Engineer: The target is the regulator of competence-specific genes from Enterobacterales, possibly a single domain of it.

Target sequence: MSILPEQRKAHLLSRVAEYGKLSKKSQFGGYSLMVDEVIFAITADNEFYLKGSGFVETLYKANNMDAYVYLKKGIPITLRYYRITQAIWHNSAKLNQYIDFAYHYSTQEFLGQQKQPRRIKDLPNLGIALEKKLNQVGINRIEELRTIGAKACYLKLIAQPKQGNSDLLLALAGAIVGCHRSVLPNQLKMELLNWYKELSVKSY

Starting minibinder sequence: MRTVDVEFDVPPPEDPDDPNLTVQTFEARVRGRTTRAYSFYVPEEGRIKILVFIPGRRRNPGAFLEIPATAETQPVRPRLRYRR

Backbone model:
Amino acid sequence: MSILPEQRKAHLLSRVAEYGKLSKKSQFGGYSLMVDEVIFAITADNEFYLKGSGFVETLYKANNMDAYVYLKKGIPITLRYYRITQAIWHNSAKLNQYIDFAYHYSTQEFLGQQKQPRRIKDLPNLGIALEKKLNQVGINRIEELRTIGAKACYLKLIAQPKQGNSDLLLALAGAIVGCHRSVLPNQLKMELLNWYKELSVKSY
Amino acid sequence: MRTVDVEFDVPPPEDPDDPNLTVQTFEARVRGRTTRAYSFYVPEEGRIKILVFIPGRRRNPGAFLEIPATAETQPVRPRLRYRR
């Protein structure tokens, strides 16, 4: 055994130190290692695990790196962090490549997640007022809105005292597909407007 | 966020039937400057995954792309997005 746990920690941190501000956080039964708030590794029980996301996970699994399992109140939770093996610790070229993959892919994933909406009000065309109305009819999460669809959400909303219009229907559709209502695909827009028109044709 | 054109000759997979993925290091060009890149072949997907280091950057120096494993060694000019 030629590398001590503290030397191994120092190696991981030194490899990524040029990329930004190093930090750690108590998490997952151990510590998360971060650069500019991006987690790229964890350490627990003197072992080190690289974050495996996207295609990088395929690389780690093919090289026999075991996924981290930690106990949360006695329940085993498997996380996508992969153990740096003894063979890898003794191959500095491979180790450095895997650290580079873990850091750069985790950063790419983090930036992508920051651009994704987290609340209904953060979707295109929608705001806090419409989020509240959707909450009142049982639609609290973006996933629920996407699953139910624009037409069904519209019908739930027009049962309220403030009746909707075709602009509301198009706003909901735009929110679901991720665009402003004015740039909806023409086929989708025409389908929705035709459906809206047929919905209005009932009593004399 | 910035985009940049990248040129590189993609090395052929060492062994497309190898169950253990092997990372290869090769040279790429970013705006005429030579830089380091990593690639590896994913046989199950039929794709080559690539990390390109962006020269002259102090932060976030890498960008990712992937190409079909049947890609030639000819220059490739992908546009990559990276954080400044």

Analyst: All structures and outcomes here are computational predictions, judged at the binding interface, rather than measurements.

Engineer: The first round makes p.Glu45Val/p.Arg59Ile, both in binder loops. What happens?

Analyst: Predicted affinity falls, so the starting design remains the template, our running best. Binder Glu45 has no steady target contact, while Arg59 forms a salt bridge with target Asp36. The variant cannot be placed reliably. Isoleucine cannot pair with that charge, a plausible cost, but neither mutation is tested alone.

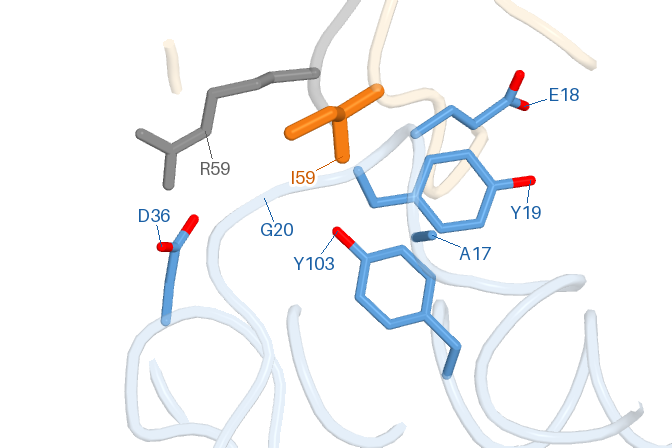
p.Arg59Ile overlaid on the earlier pose, with the old side chain gray, the new one orange and target residues, including Tyr19, Asp36 and Tyr103, blue. The close-ups each come from a single predicted structure, whose polar contacts are dashed; the discussion ignores those that don't recur across predictions.

Engineer: What about p.Val52Ala, in the binder's fourth strand?

Analyst: The modelled interface deteriorates, and the mutation is dropped. Val52 makes no lasting contact with the target, yet the variant's placement is uncertain. The contacts do not explain this result.

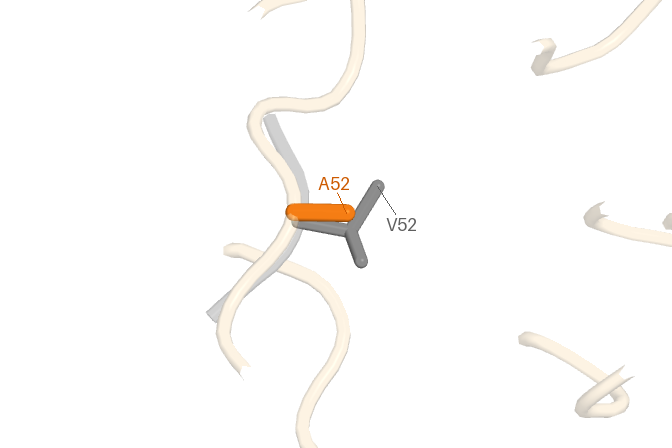
p.Val52Ala overlaid on the earlier pose, with no target residue near enough to draw.

Engineer: And its neighbor on that strand, p.Leu51His?

Analyst: Predicted affinity is lower than the template's. Leucine rests against target Asp100, Phe101 and His104, whereas the histidine variant has no dependable pose. A polar ring may be a poor substitute for an aliphatic side chain against this helix, and Leu51 stays.

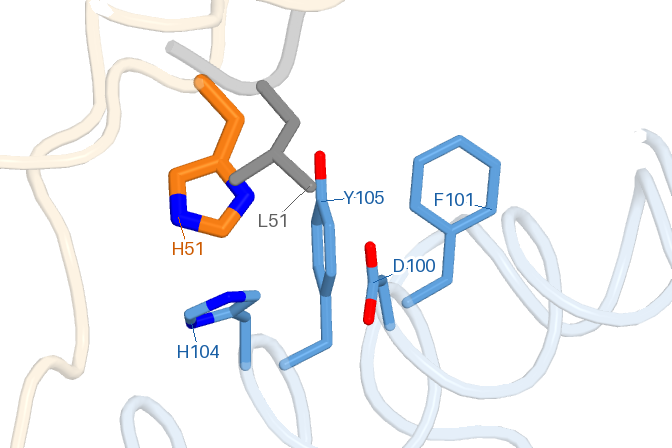
p.Leu51His with target Asp100, Phe101, His104 and Tyr105.

Engineer: How does p.Leu21Tyr, in a binder loop, fare?

Analyst: Predicted affinity is about the same, and the template is kept. Leucine touches target Thr58, Leu59 and Ala62, while tyrosine retains only Ala62. The larger ring may make up for its narrower set of partners, though the contacts do not establish that.

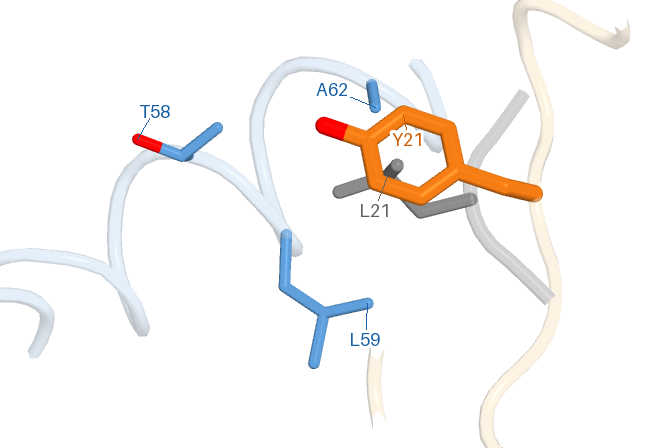
p.Leu21Tyr with target Thr58, Leu59 and Ala62.

Engineer: What does p.Lys49Asn do in the fourth strand?

Analyst: Predicted affinity falls, so lysine stays. Binder Lys49 lies against target Phe55, and with asparagine no clear binding arrangement emerges. Lysine's long hydrocarbon stem can cover an aromatic ring, which the shorter, polar asparagine probably does less well.

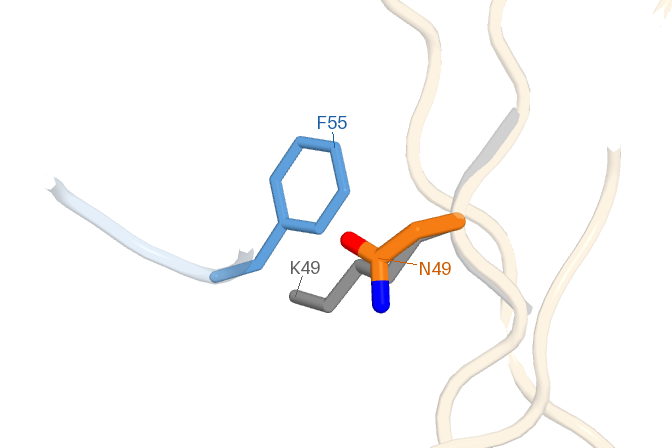
p.Lys49Asn overlaid on the earlier pose, beside target Phe55.

Engineer: Next is p.Ala69Gly, in a binder loop.

Analyst: The modelled interface improves, and this variant becomes the template. Neither alanine nor glycine has a steady target partner here, so direct contacts offer no explanation. Glycine allows more backbone conformations and might let the loop settle more comfortably.

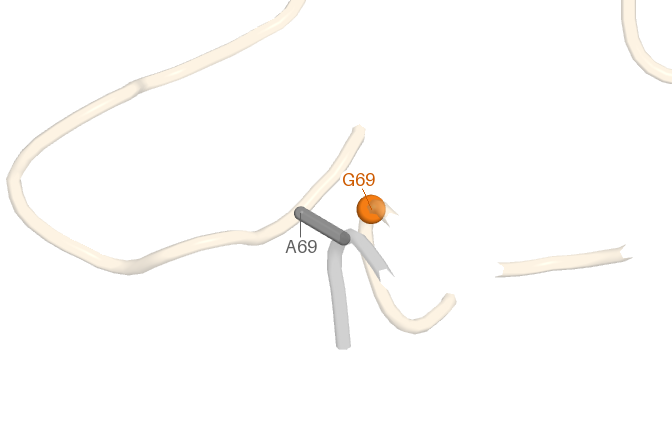
p.Ala69Gly, with no target residue near enough to draw.

Engineer: With Gly69 carried forward, what comes of p.Phe64Met in the fifth strand?

Analyst: Predicted affinity is lower, and the template holds. Binder Phe64 nestles among target Phe55, Phe101, His104, Tyr105 and Gln108, but the methionine variant cannot be positioned with confidence. Methionine is also hydrophobic, which suggests that this largely aromatic patch prefers a flat, rigid ring.

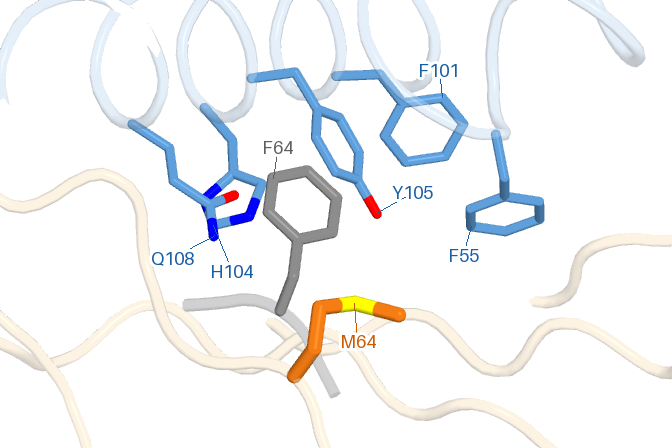
p.Phe64Met with target Phe55, Phe101, His104, Tyr105 and Gln108.

Engineer: And p.Tyr38Ser, in the third strand?

Analyst: The modelled interface deteriorates, so tyrosine is retained. It lies across target Gln97, Asp100 and Phe101 and hydrogen-bonds to Asp100. The variant's pose is unresolved. Serine keeps a hydroxyl, but probably lacks both the reach for that bond and the surface to cover the helix.

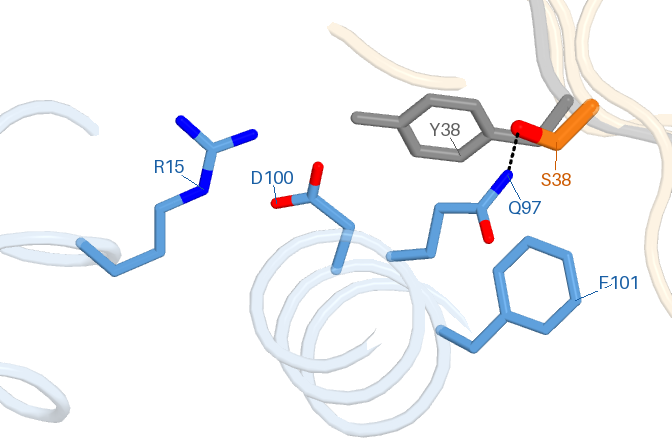
p.Tyr38Ser with target Arg15, Gln97, Asp100 and Phe101.

Engineer: What follows from the loop mutation p.Phe53Asp?

Analyst: Predicted affinity falls sharply, and the mutation is discarded. Binder Phe53 leans on target Asp100 and His104, while the variant finds no convincing placement. Aspartate removes the ring and would bring negative charge near Asp100, so lost packing and repulsion may both contribute.

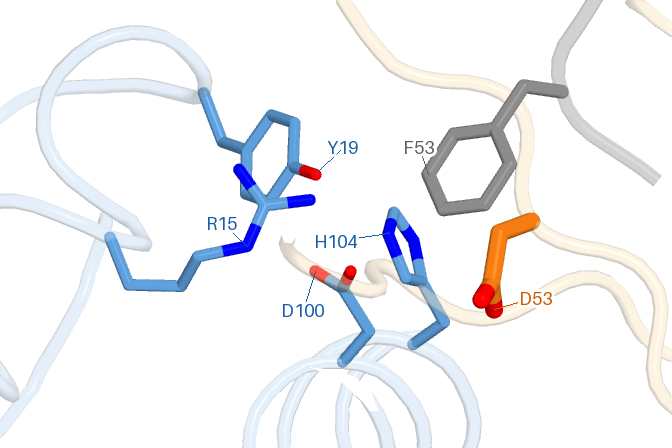
p.Phe53Asp overlaid on the earlier pose, with target Arg15, Tyr19, Asp100 and His104.

Engineer: How about p.Gly62Thr, also in a loop?

Analyst: Predicted affinity is far lower, so glycine stays. The backbone of binder Gly62 hydrogen-bonds to target His104, and with threonine the complex is uncertain. A branched side chain may crowd this spot or disfavor the backbone shape that the bond needs.

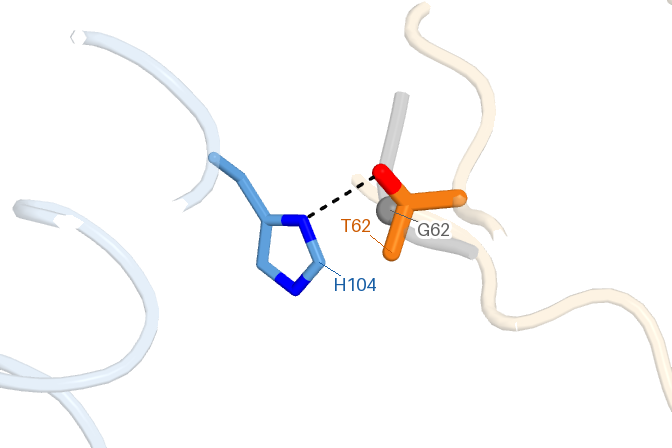
p.Gly62Thr beside target His104.

Engineer: This round combines loop mutations, p.Leu21Thr/p.Phe53Leu. What is the result?

Analyst: The modelled interface deteriorates, and neither is kept. Binder Leu21 meets target Thr58, Leu59 and Ala62, and binder Phe53 meets target Asp100 and His104. The variant gives no trustworthy pose. Both replacements are smaller and may cover less surface, but their effects cannot be separated.

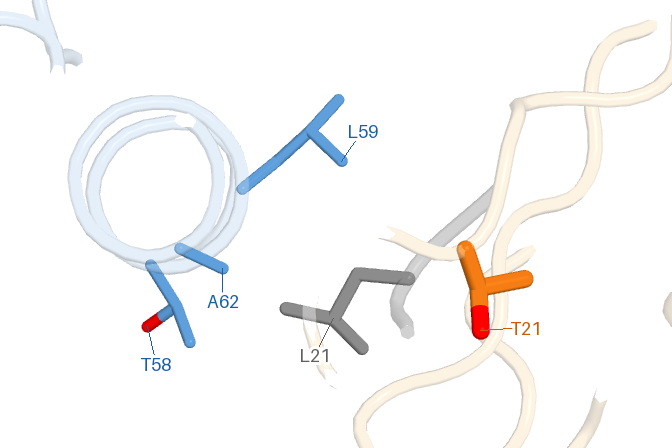
p.Leu21Thr with target Thr58, Leu59 and Ala62.

Engineer: What happens with p.Val23His, at another loop position?

Analyst: Predicted affinity falls steeply, leaving the template unchanged. Valine tucks against target Leu59, Gln97 and Phe101, whereas the histidine variant has no well-defined place on the target. Histidine is probably too bulky or too polar for this mostly hydrophobic spot.

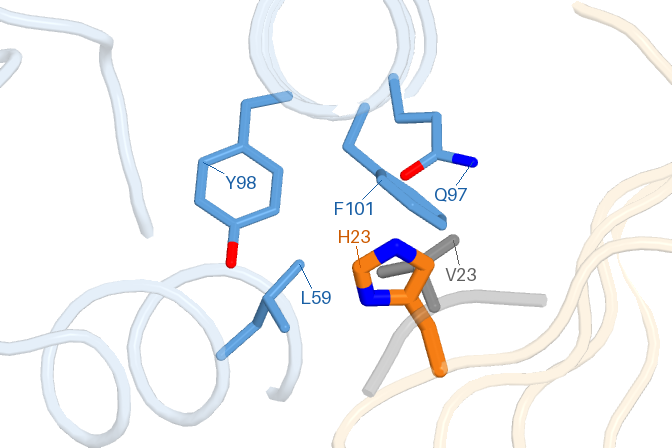
p.Val23His overlaid on the earlier pose, with target Leu59, Gln97, Tyr98 and Phe101.

Engineer: And p.Leu51Ala/p.Arg83His, in the fourth strand and near the binder's C-terminus?

Analyst: The modelled interface deteriorates badly, and both are dropped. Binder Leu51 contacts target Asp100, Phe101 and His104, while binder Arg83 has no steady partner in this template. The variant's position is unreliable. Alanine may leave a gap, which fits the earlier preference for leucine over histidine, although p.Arg83His could share the blame.

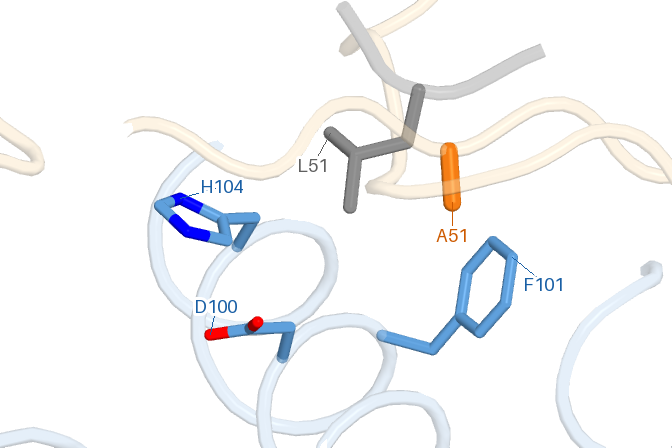
p.Leu51Ala overlaid on the earlier pose, with target Asp100, Phe101 and His104.

Engineer: What about p.Thr25Arg, in the second strand?

Analyst: Predicted affinity is much lower, so threonine remains. It hydrogen-bonds to target Gln97, and the arginine variant yields no credible arrangement. A long, charged side chain may overshoot a partner that a short hydroxyl reaches neatly.

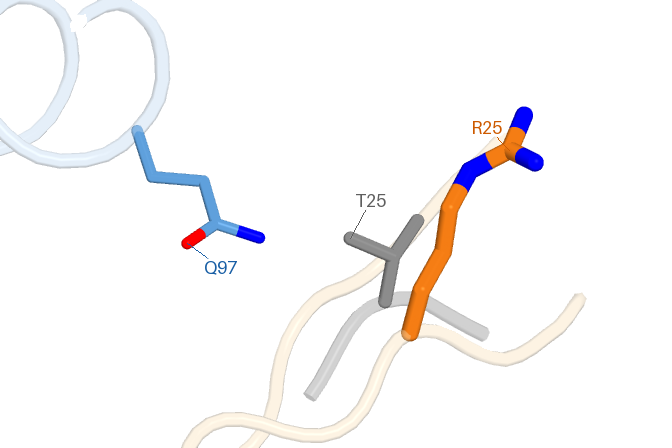
p.Thr25Arg overlaid on the earlier pose, beside target Gln97.

Engineer: How does the loop mutation p.Pro19Arg fare?

Analyst: Predicted affinity rises sharply, making this the new template. Proline has no steady target contact, and arginine only grazes target Ala62, but contacts shift elsewhere. Binder Asn20 gains a backbone hydrogen bond to target Asn63, and binder Pro61 meets target Thr107. Binder Arg36 recovers a salt bridge to target Asp100 seen in the starting design, while binder Leu51 loses touch with that aspartate. Removing proline's constraint may let the backbone settle differently against the target.

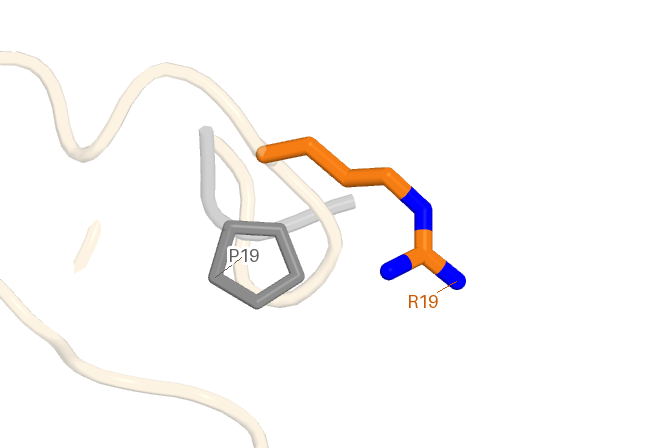
p.Pro19Arg with the old binder overlaid on the new pose and no target residue near enough to draw.

Engineer: On the template carrying Arg19 and Gly69, what does p.Leu21Val do?

Analyst: Predicted affinity falls a long way, and leucine stays. Valine keeps target Leu59 and Ala62 but loses Thr58. Its backbone gains a hydrogen bond to target Asn63, while binder Asn20 loses its own. The shorter side chain may shift the loop. Since tyrosine also loses Thr58 without a penalty on the starting template, size or branching near the backbone may matter more than that contact.

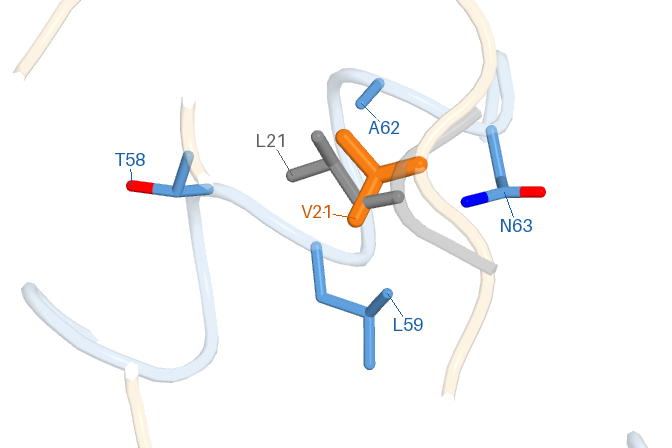
p.Leu21Val with target Thr58, Leu59, Ala62 and Asn63.

Engineer: What comes of p.Val52Ala/p.Arg57Leu, in the fourth strand and the loop after it?

Analyst: The modelled interface improves greatly, and both mutations enter the template. Neither position touches the target steadily, before or after. Nearby, binder Arg58 gains a salt bridge to target Asp36, and binder Arg59 gains a hydrogen bond to that aspartate's backbone and contact with target Phe110. Binder Gly62 loses its bond to target His104, and binder Phe64 loses target Gln108. The loop seems to rearrange, presenting its arginines to an acidic patch. On the starting template, p.Val52Ala alone lowers predicted affinity, but the background now differs and p.Arg57Leu is never isolated, so credit goes to the pair.

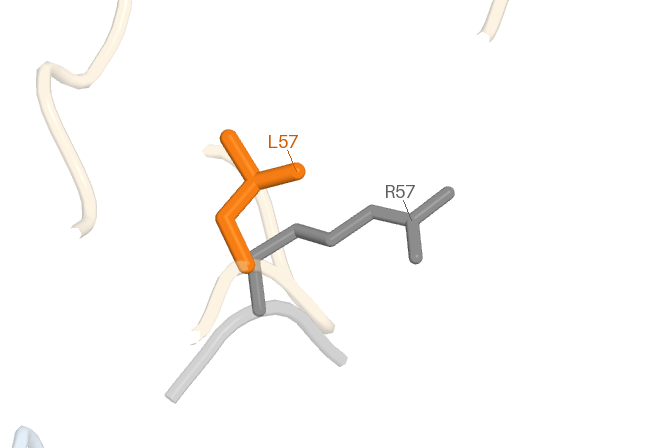
p.Arg57Leu with the old binder overlaid on the new pose and no target residue near enough to draw.

Engineer: Which design is best overall?

Analyst: The one carrying p.Pro19Arg/p.Val52Ala/p.Arg57Leu/p.Ala69Gly. Its predicted affinity is far higher than the starting design's, and its interface is modelled with confidence.

Final sequence: MRTVDVEFDVPPPEDPDDRNLTVQTFEARVRGRTTRAYSFYVPEEGRIKILAFIPGLRRNPGAFLEIPGTAETQPVRPRLRYRR

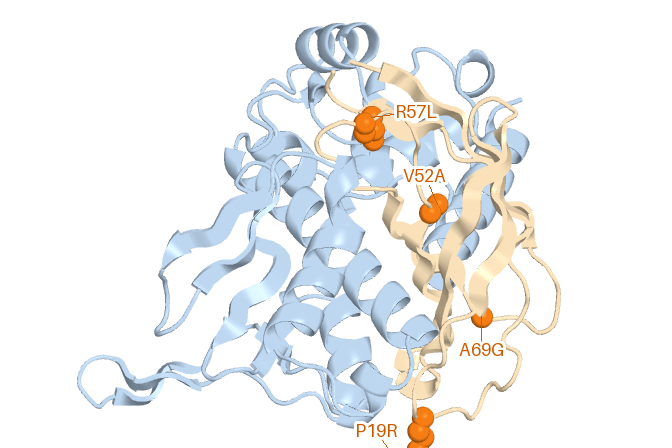
The whole final complex, with the target pale blue, the binder pale orange and side chains that differ from the start as orange spheres.

Engineer: So what does this target want from a binder?

Analyst: The predictions favor hydrophobic cover over the target's helical surface around Phe55, Leu59, Phe101 and His104. On the binder, that means aromatic rings at Tyr38, Phe53 and Phe64, compact valine at 23, leucine at 51 and the long stem of Lys49. Binder Phe40 joins this patch but is untested. Position 21 suits leucine, with tyrosine tolerated in the starting design.

Around that core, the models favor polar partners: binder Arg36 and the Tyr38 hydroxyl for target Asp100, binder Arg58 and Arg59 for target Asp36 and Glu37, and backbone hydrogen bonds linking binder Asn20 to target Asn63 and binder Asn60 to target Tyr103 and His104.

They disfavor shrinking the binder's core side chains or making them polar, particularly an acid at 53 or histidine at 23, and also disfavor threonine at 62 and arginine at 25. The predicted gains come from positions with little or no direct contact, mostly in loops, which favors preserving the core while varying the residues that may shape its presentation.